The target is an NADPH-dependent ferric siderophore reductase from Actinomycetes.

Target sequence: MLRITLAGPGLDGFHSYQCDDHVKIVFPDPDGTHRVPTPNAHQMLDWPKPLPTTRRYTVRRYSGGRELDLDFVVHSGGLASTWAERLAVGDPVAIAGPPGAKSFPHNYGHYVFAVDPTGLPAAARWLEESPRDVSVDLVVEFDHEDETGYPLAERAGLRTRWVPRSLLAATVMELPAVPNTFLFAAGEADEIRPLRAWNKDHSLVTGYWKRGVADADED

Starting binder sequence: MRILKLERLTKNENGRWRYRLIIGDKVVEFESPSKDKAVLIQVWHEGNIVYVKVEGQKYELEIEE

Modelled complex:
Amino acid sequence: MLRITLAGPGLDGFHSYQCDDHVKIVFPDPDGTHRVPTPNAHQMLDWPKPLPTTRRYTVRRYSGGRELDLDFVVHSGGLASTWAERLAVGDPVAIAGPPGAKSFPHNYGHYVFAVDPTGLPAAARWLEESPRDVSVDLVVEFDHEDETGYPLAERAGLRTRWVPRSLLAATVMELPAVPNTFLFAAGEADEIRPLRAWNKDHSLVTGYWKRGVADADED
Amino acid sequence: MRILKLERLTKNENGRWRYRLIIGDKVVEFESPSKDKAVLIQVWHEGNIVYVKVEGQKYELEIEE
């Protein structure tokens, strides 16, 4: 995971209220040309045509009204991770959003988080911002062992389980039943699909990406 | 720092859940048919006014700096 911190007057008026808020990074074209959206009279954006490449990233932290942190999954040959690794301090970055998010209730007694590296920033932000008197089971997929060093808030009642890729849903389904539980699941759409039936009326299960789909991954 | 807090309250007679949305000291109550899902909430600012859109309704919340 690579953290990029954005700053500057382009963040004037930026806000994020929800742990799974995201922004779109607007990447330059392969030839280096920056084609960016512009605000219009309808409080929306006019996008250049053809559309530039964008990717969605969780607002990991917005500090002091000045600094925006985004955490990038690092993998060989990925567009976003390659772009992020080449950035220097002062390089311009174009972002759009946040457009809104799905909020889940904060008045459950127990929370289960089932996330892969793309969903981990949202879970980590929730641990920092949520009520401290609830218990949490956090099940996190990793693709590479160095990902298990991702910083998580220390809190009573937190149990963290790092599992290899593909074991996320199975691990969640083996958890003991706890009354008054809410499930948040975020990651690869097919891997988390079985969790839609687990704790059905008390869950948010969101495919952040889908293997083999260009809009959802960097290949 | 201002964060959005959401509480799921009781289910009413028509099968819709009552919710409480809290930003700072401001509270909005609304109903949603969100059975097994979170609630889509849009939030934006114009000066000291926070606008919240949820379940097709827009709310104005004046916040202190």

All structures and binding outcomes described here are computed predictions, not measurements.

The first design makes the mutation E46H in the binder, and computed binding goes down. E46, on strand 4, hydrogen-bonds to target Q43, whereas histidine hardly reaches it. The whole binder also sits differently, so the lost bond need not be the cause. The starting design remains the reference, against which the next is compared.

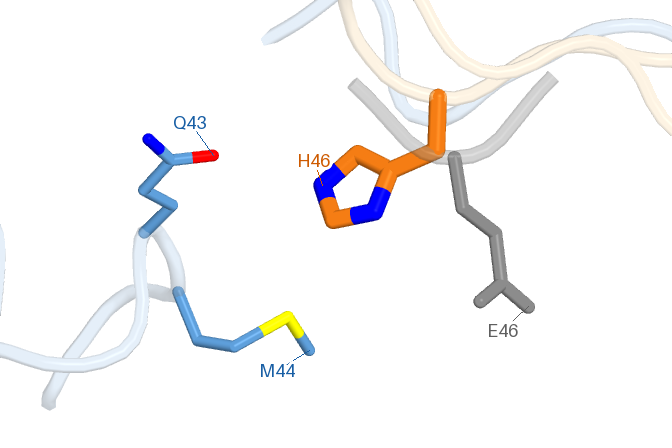
E46H near target Q43 and M44, with the old binder laid onto the new pose, the old side chain gray, the new one orange and target residues blue. In every panel, a dashed line is a polar contact in that particular model; the description keeps to bonds found in a majority of the models.

With K5A, the binder is predicted to bind worse. K5, on strand 1, rests against target H106, a contact that the methyl group of alanine scarcely makes. Binder I3 also moves from target E129 to Y17, and binder W44 meets target Q43. A long side chain at position 5 may help seat this end of the binder, and lysine stays.

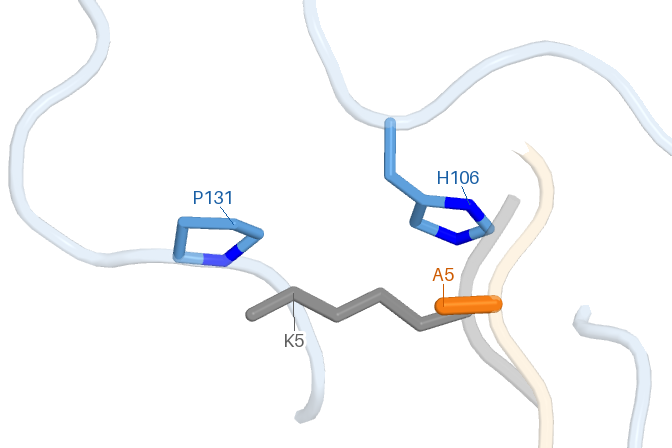
K5A with target H106 and P131.

L40Y raises computed binding. On strand 4, leucine touches only target A101, while tyrosine lies along G100, A101 and K102. Glycine and alanine leave the target's backbone exposed, and a broad, flat ring probably covers it better than a branched aliphatic group. This design becomes the reference.

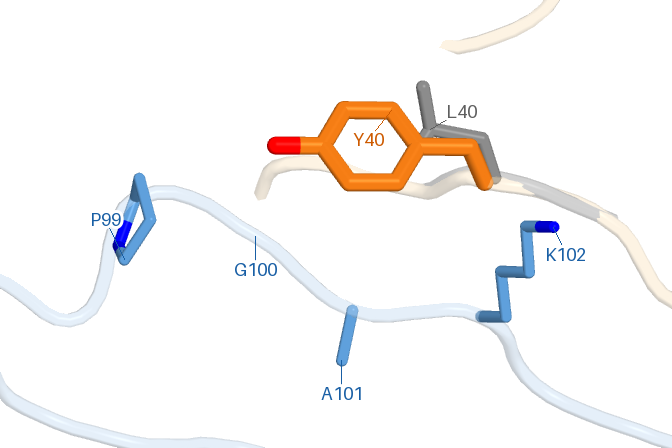
L40Y with target P99, G100, A101 and K102.

The next design combines A38S, Y40L and Q42E, and is predicted to bind worse. In the binder, loop residue 38 keeps target L204 but loses F104, position 40 falls back to A101 alone, and E42 lacks the hydrogen bond that glutamine makes to the backbone of target P99. Binder L4 also loses its backbone bond to target Y17. Undoing the favorable L40Y probably contributes, though the three effects cannot be separated here. None is kept.

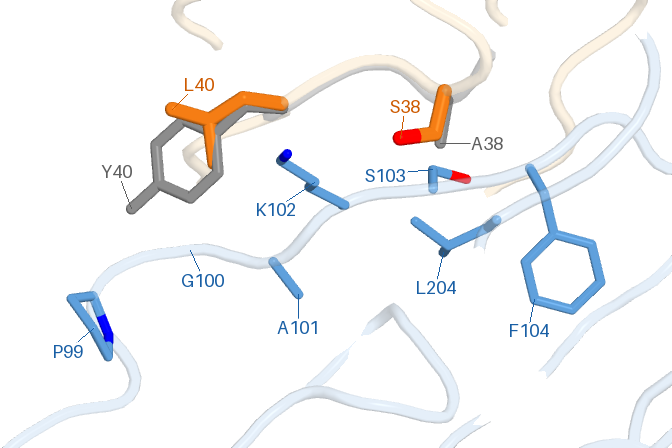
Y40L and A38S with target P99 to F104 and L204.

Computed binding goes up with K37A. The lysine, in a binder loop, lies against target D201 and S203, whereas alanine packs against P105 and Y108. Neighboring binder D36 gains a backbone hydrogen bond to target S203, although binder R8 loses its bond to the D201 backbone and A38 leaves F104. A small nonpolar group seems to let the loop settle against the proline and tyrosine rings. K37A joins L40Y in the reference.

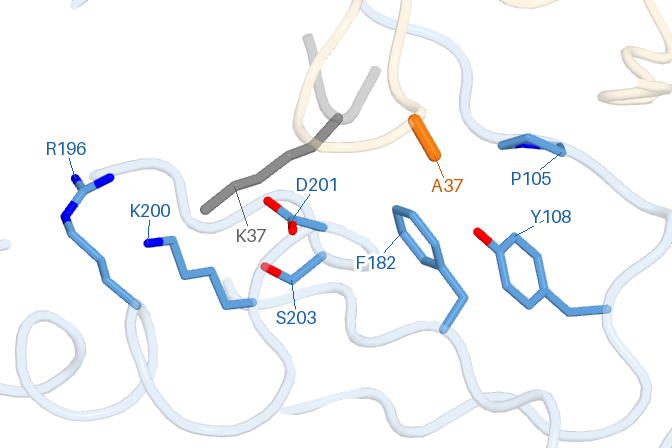
K37A with target P105, Y108, D201, S203 and nearby residues.

I41V leaves predicted binding about the same. Binder residue 41 hydrogen-bonds through its backbone to target Q18 and to the backbone of A101, and valine preserves both bonds. Since either β-branched residue suits a strand, the extra carbon of isoleucine appears to matter little. The reference keeps I41.

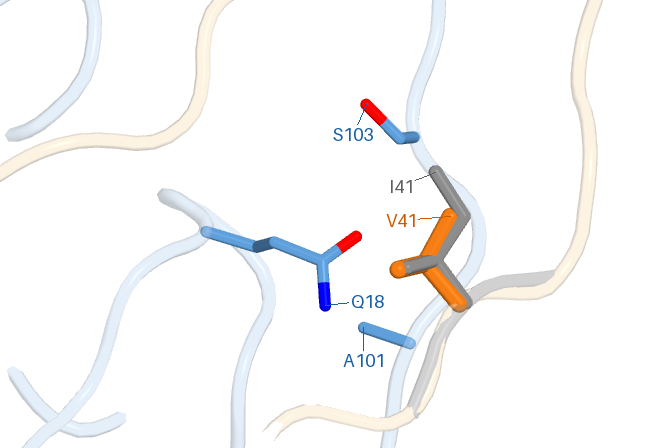
I41V with target Q18, A101 and S103.

Q42K also makes no appreciable difference to computed binding. Lysine packs against target P99 instead of hydrogen-bonding to its backbone, and binder Y40 takes up a bond to that backbone. This exchange may explain the even result. Q42 is retained.

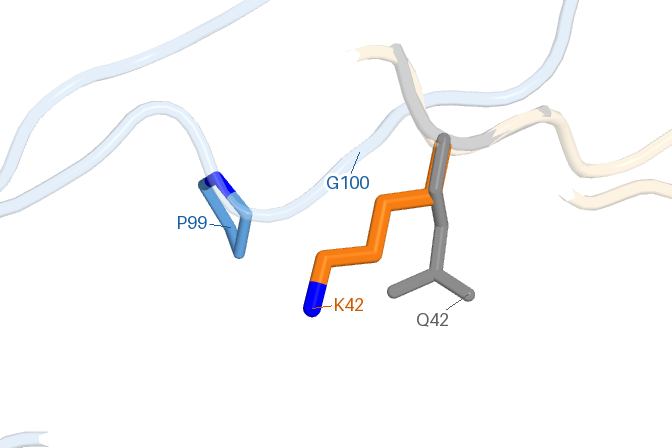
Q42K with target P99 and G100.

A design carrying L4A, I41L and H45N is predicted to bind far worse. It cannot be placed reliably on the target, so only the old contacts can be examined. In the reference, binder L4 packs against target Y17 and Q18 and pairs with the Y17 backbone, I41 bonds to Q18 and A101, and H45 touches H15 and both packs against and bonds to Y17. All three thus engage one target loop. Disturbing them together may remove an anchor, but no single mutation can be blamed, and all are discarded.

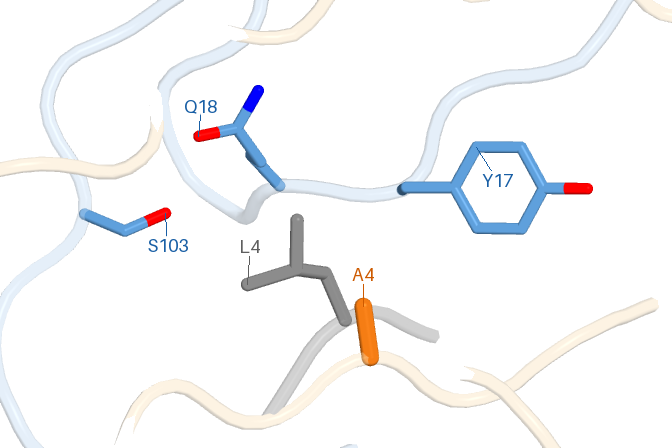
L4A with target Y17, Q18 and S103, with the variant laid onto the earlier design's pose.

With I3R, computed binding holds steady. Binder I3, in the N-terminal loop, packs against E129 on a target helix. Arginine keeps that contact and adds a salt bridge, but also brings its positive charge close to target R125. Attraction and repulsion may roughly cancel, and the mutation is not adopted.

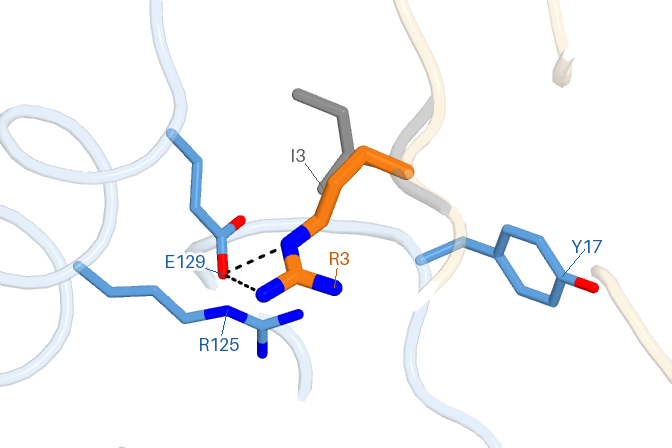
I3R with target Y17, R125 and E129.

The E46R design is predicted to bind about as well as the reference. Arginine gives up the hydrogen bond to target Q43 and finds no lasting partner. The bond therefore looks dispensable, which suggests that the decline with E46H had another cause, perhaps the altered pose. E46 stays.

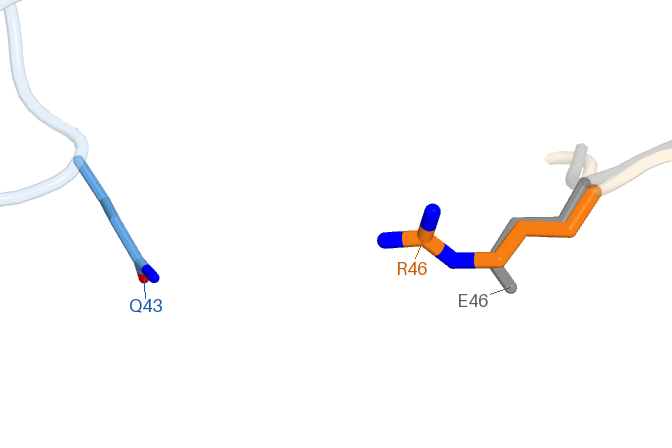
E46R with target Q43.

A38S, now on its own, leaves computed binding essentially unchanged. Serine touches target K102 and L204 just as alanine does, so either small residue fits. This points toward Y40L or Q42E in the earlier triple mutant, although the reference has since gained K37A. Alanine is kept.

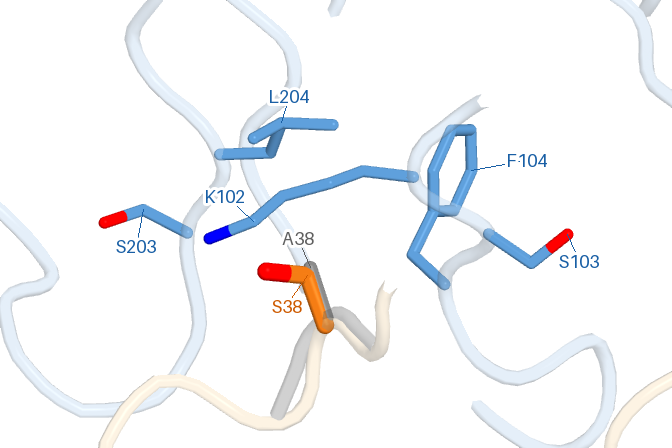
A38S with target K102, S103, F104, S203 and L204.

H45Y lowers computed binding. Histidine, on binder strand 4, packs against target H15 and Y17 and hydrogen-bonds to Y17, while tyrosine keeps only H15. Binder R2 and I23 lose their packing on Y17 as well. The larger ring, lacking the nitrogens of histidine, seems to disrupt the cluster around this target tyrosine. The reference retains H45.

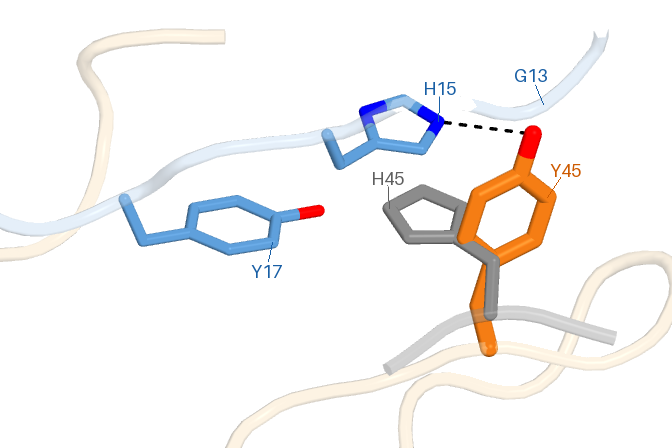
H45Y with target G13, H15 and Y17.

For K5R, the prediction is little change in binding. In the current reference, binder K5 only grazes target H106. Arginine packs against H106 and S130 and hydrogen-bonds to the backbone of E129, and the contacts do not explain why this brings no gain. Both long, basic residues appear acceptable where alanine fared worse. K5 remains.

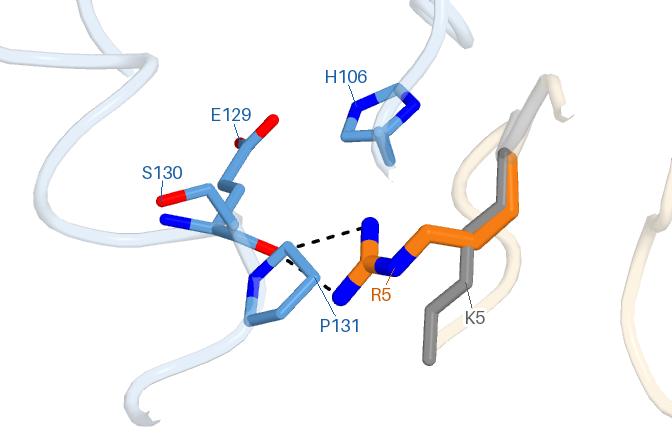
K5R with target H106, E129, S130 and P131.

Together, I3L, L6M and I22E are predicted to bind better. Where binder I3 touches only target E129, leucine also reaches Y17, Q18, C19, R125 and W126, and its backbone bonds to E129. Binder M6 preserves the packing of leucine on target S103, F104 and P105 and its backbone bonds with H106. Binder position 22, on strand 2, makes no stable target contact before or after.

Farther away, binder A37 gains a backbone bond to target D201, while D36 loses its bond to S203 and approaches the like charge of D201. Binder R8 also loses its bond to target Y108. The fit of L3 between the target's loop and helix is a plausible source of the gain, but none of these mutations is tested alone. All three enter the reference.

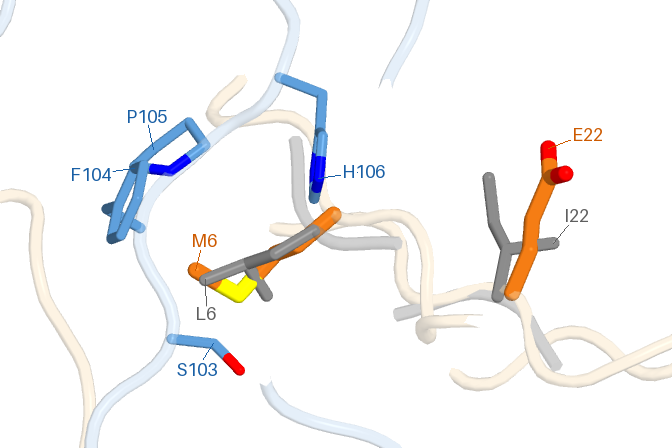
L6M, from the design that also carries I22E, with target S103, F104, P105 and H106.

Computed binding goes down with V39S. The backbone hydrogen bond from binder residue 39 to target S103 survives, but binder L3 loses target Q18, C19 and R125. Serine favors strands less than valine does and may loosen the binder's own packing, though the contacts do not show how the effect reaches L3. V39 is retained.

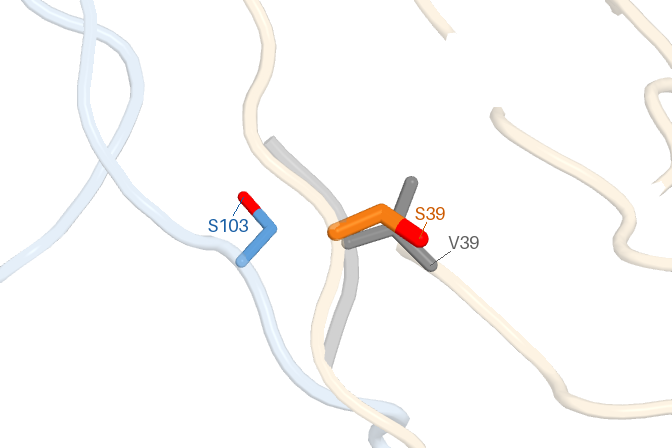
V39S with target S103.

The best design overall carries I3L, L6M, I22E, K37A and L40Y. It is predicted to bind far better than the starting design, and its interface is modelled with confidence.

Final binder sequence: MRLLKMERLTKNENGRWRYRLEIGDKVVEFESPSKDAAVYIQVWHEGNIVYVKVEGQKYELEIEE

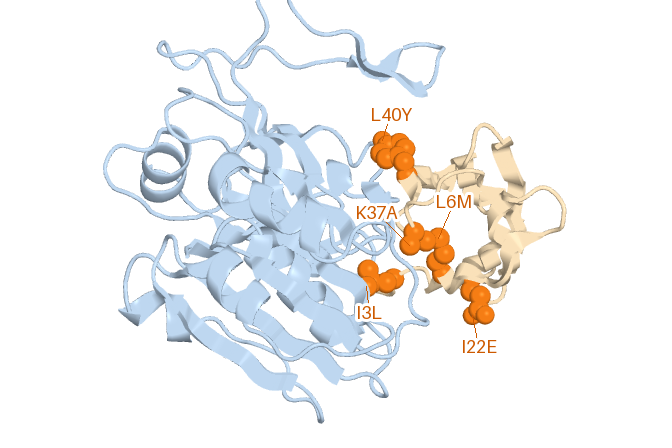
The final complex, with the target pale blue, the binder pale orange and the side chains that differ from the start as orange spheres.

The predictions favor a binder that pairs its backbone with the target's A101 to H106 segment, here through binder positions 6, 39 and 41. Valine is preferred to serine at 39, isoleucine or valine serves at 41, and leucine or methionine makes the same contacts at 6. An aromatic ring at 40 covers target G100 to K102, and small residues suit the preceding loop, with alanine at 37 against target P105 and Y108 and alanine or serine at 38.

The other favored anchor surrounds target Y17, which meets binder L3, L4, I23, V43 and H45. Leucine at 3 also spans to the target helix bearing R125, W126 and E129, although its benefit is seen only alongside other mutations. Position 5 does best with a long, basic side chain.

The predictions argue against alanine at binder position 5, serine at 39, tyrosine at 45, histidine at 46, and the combination of L4A, I41L and H45N. New positive charges at 3, 42 or 46 bring no computed gain, and the designs that are predicted to improve share closer nonpolar packing against the target.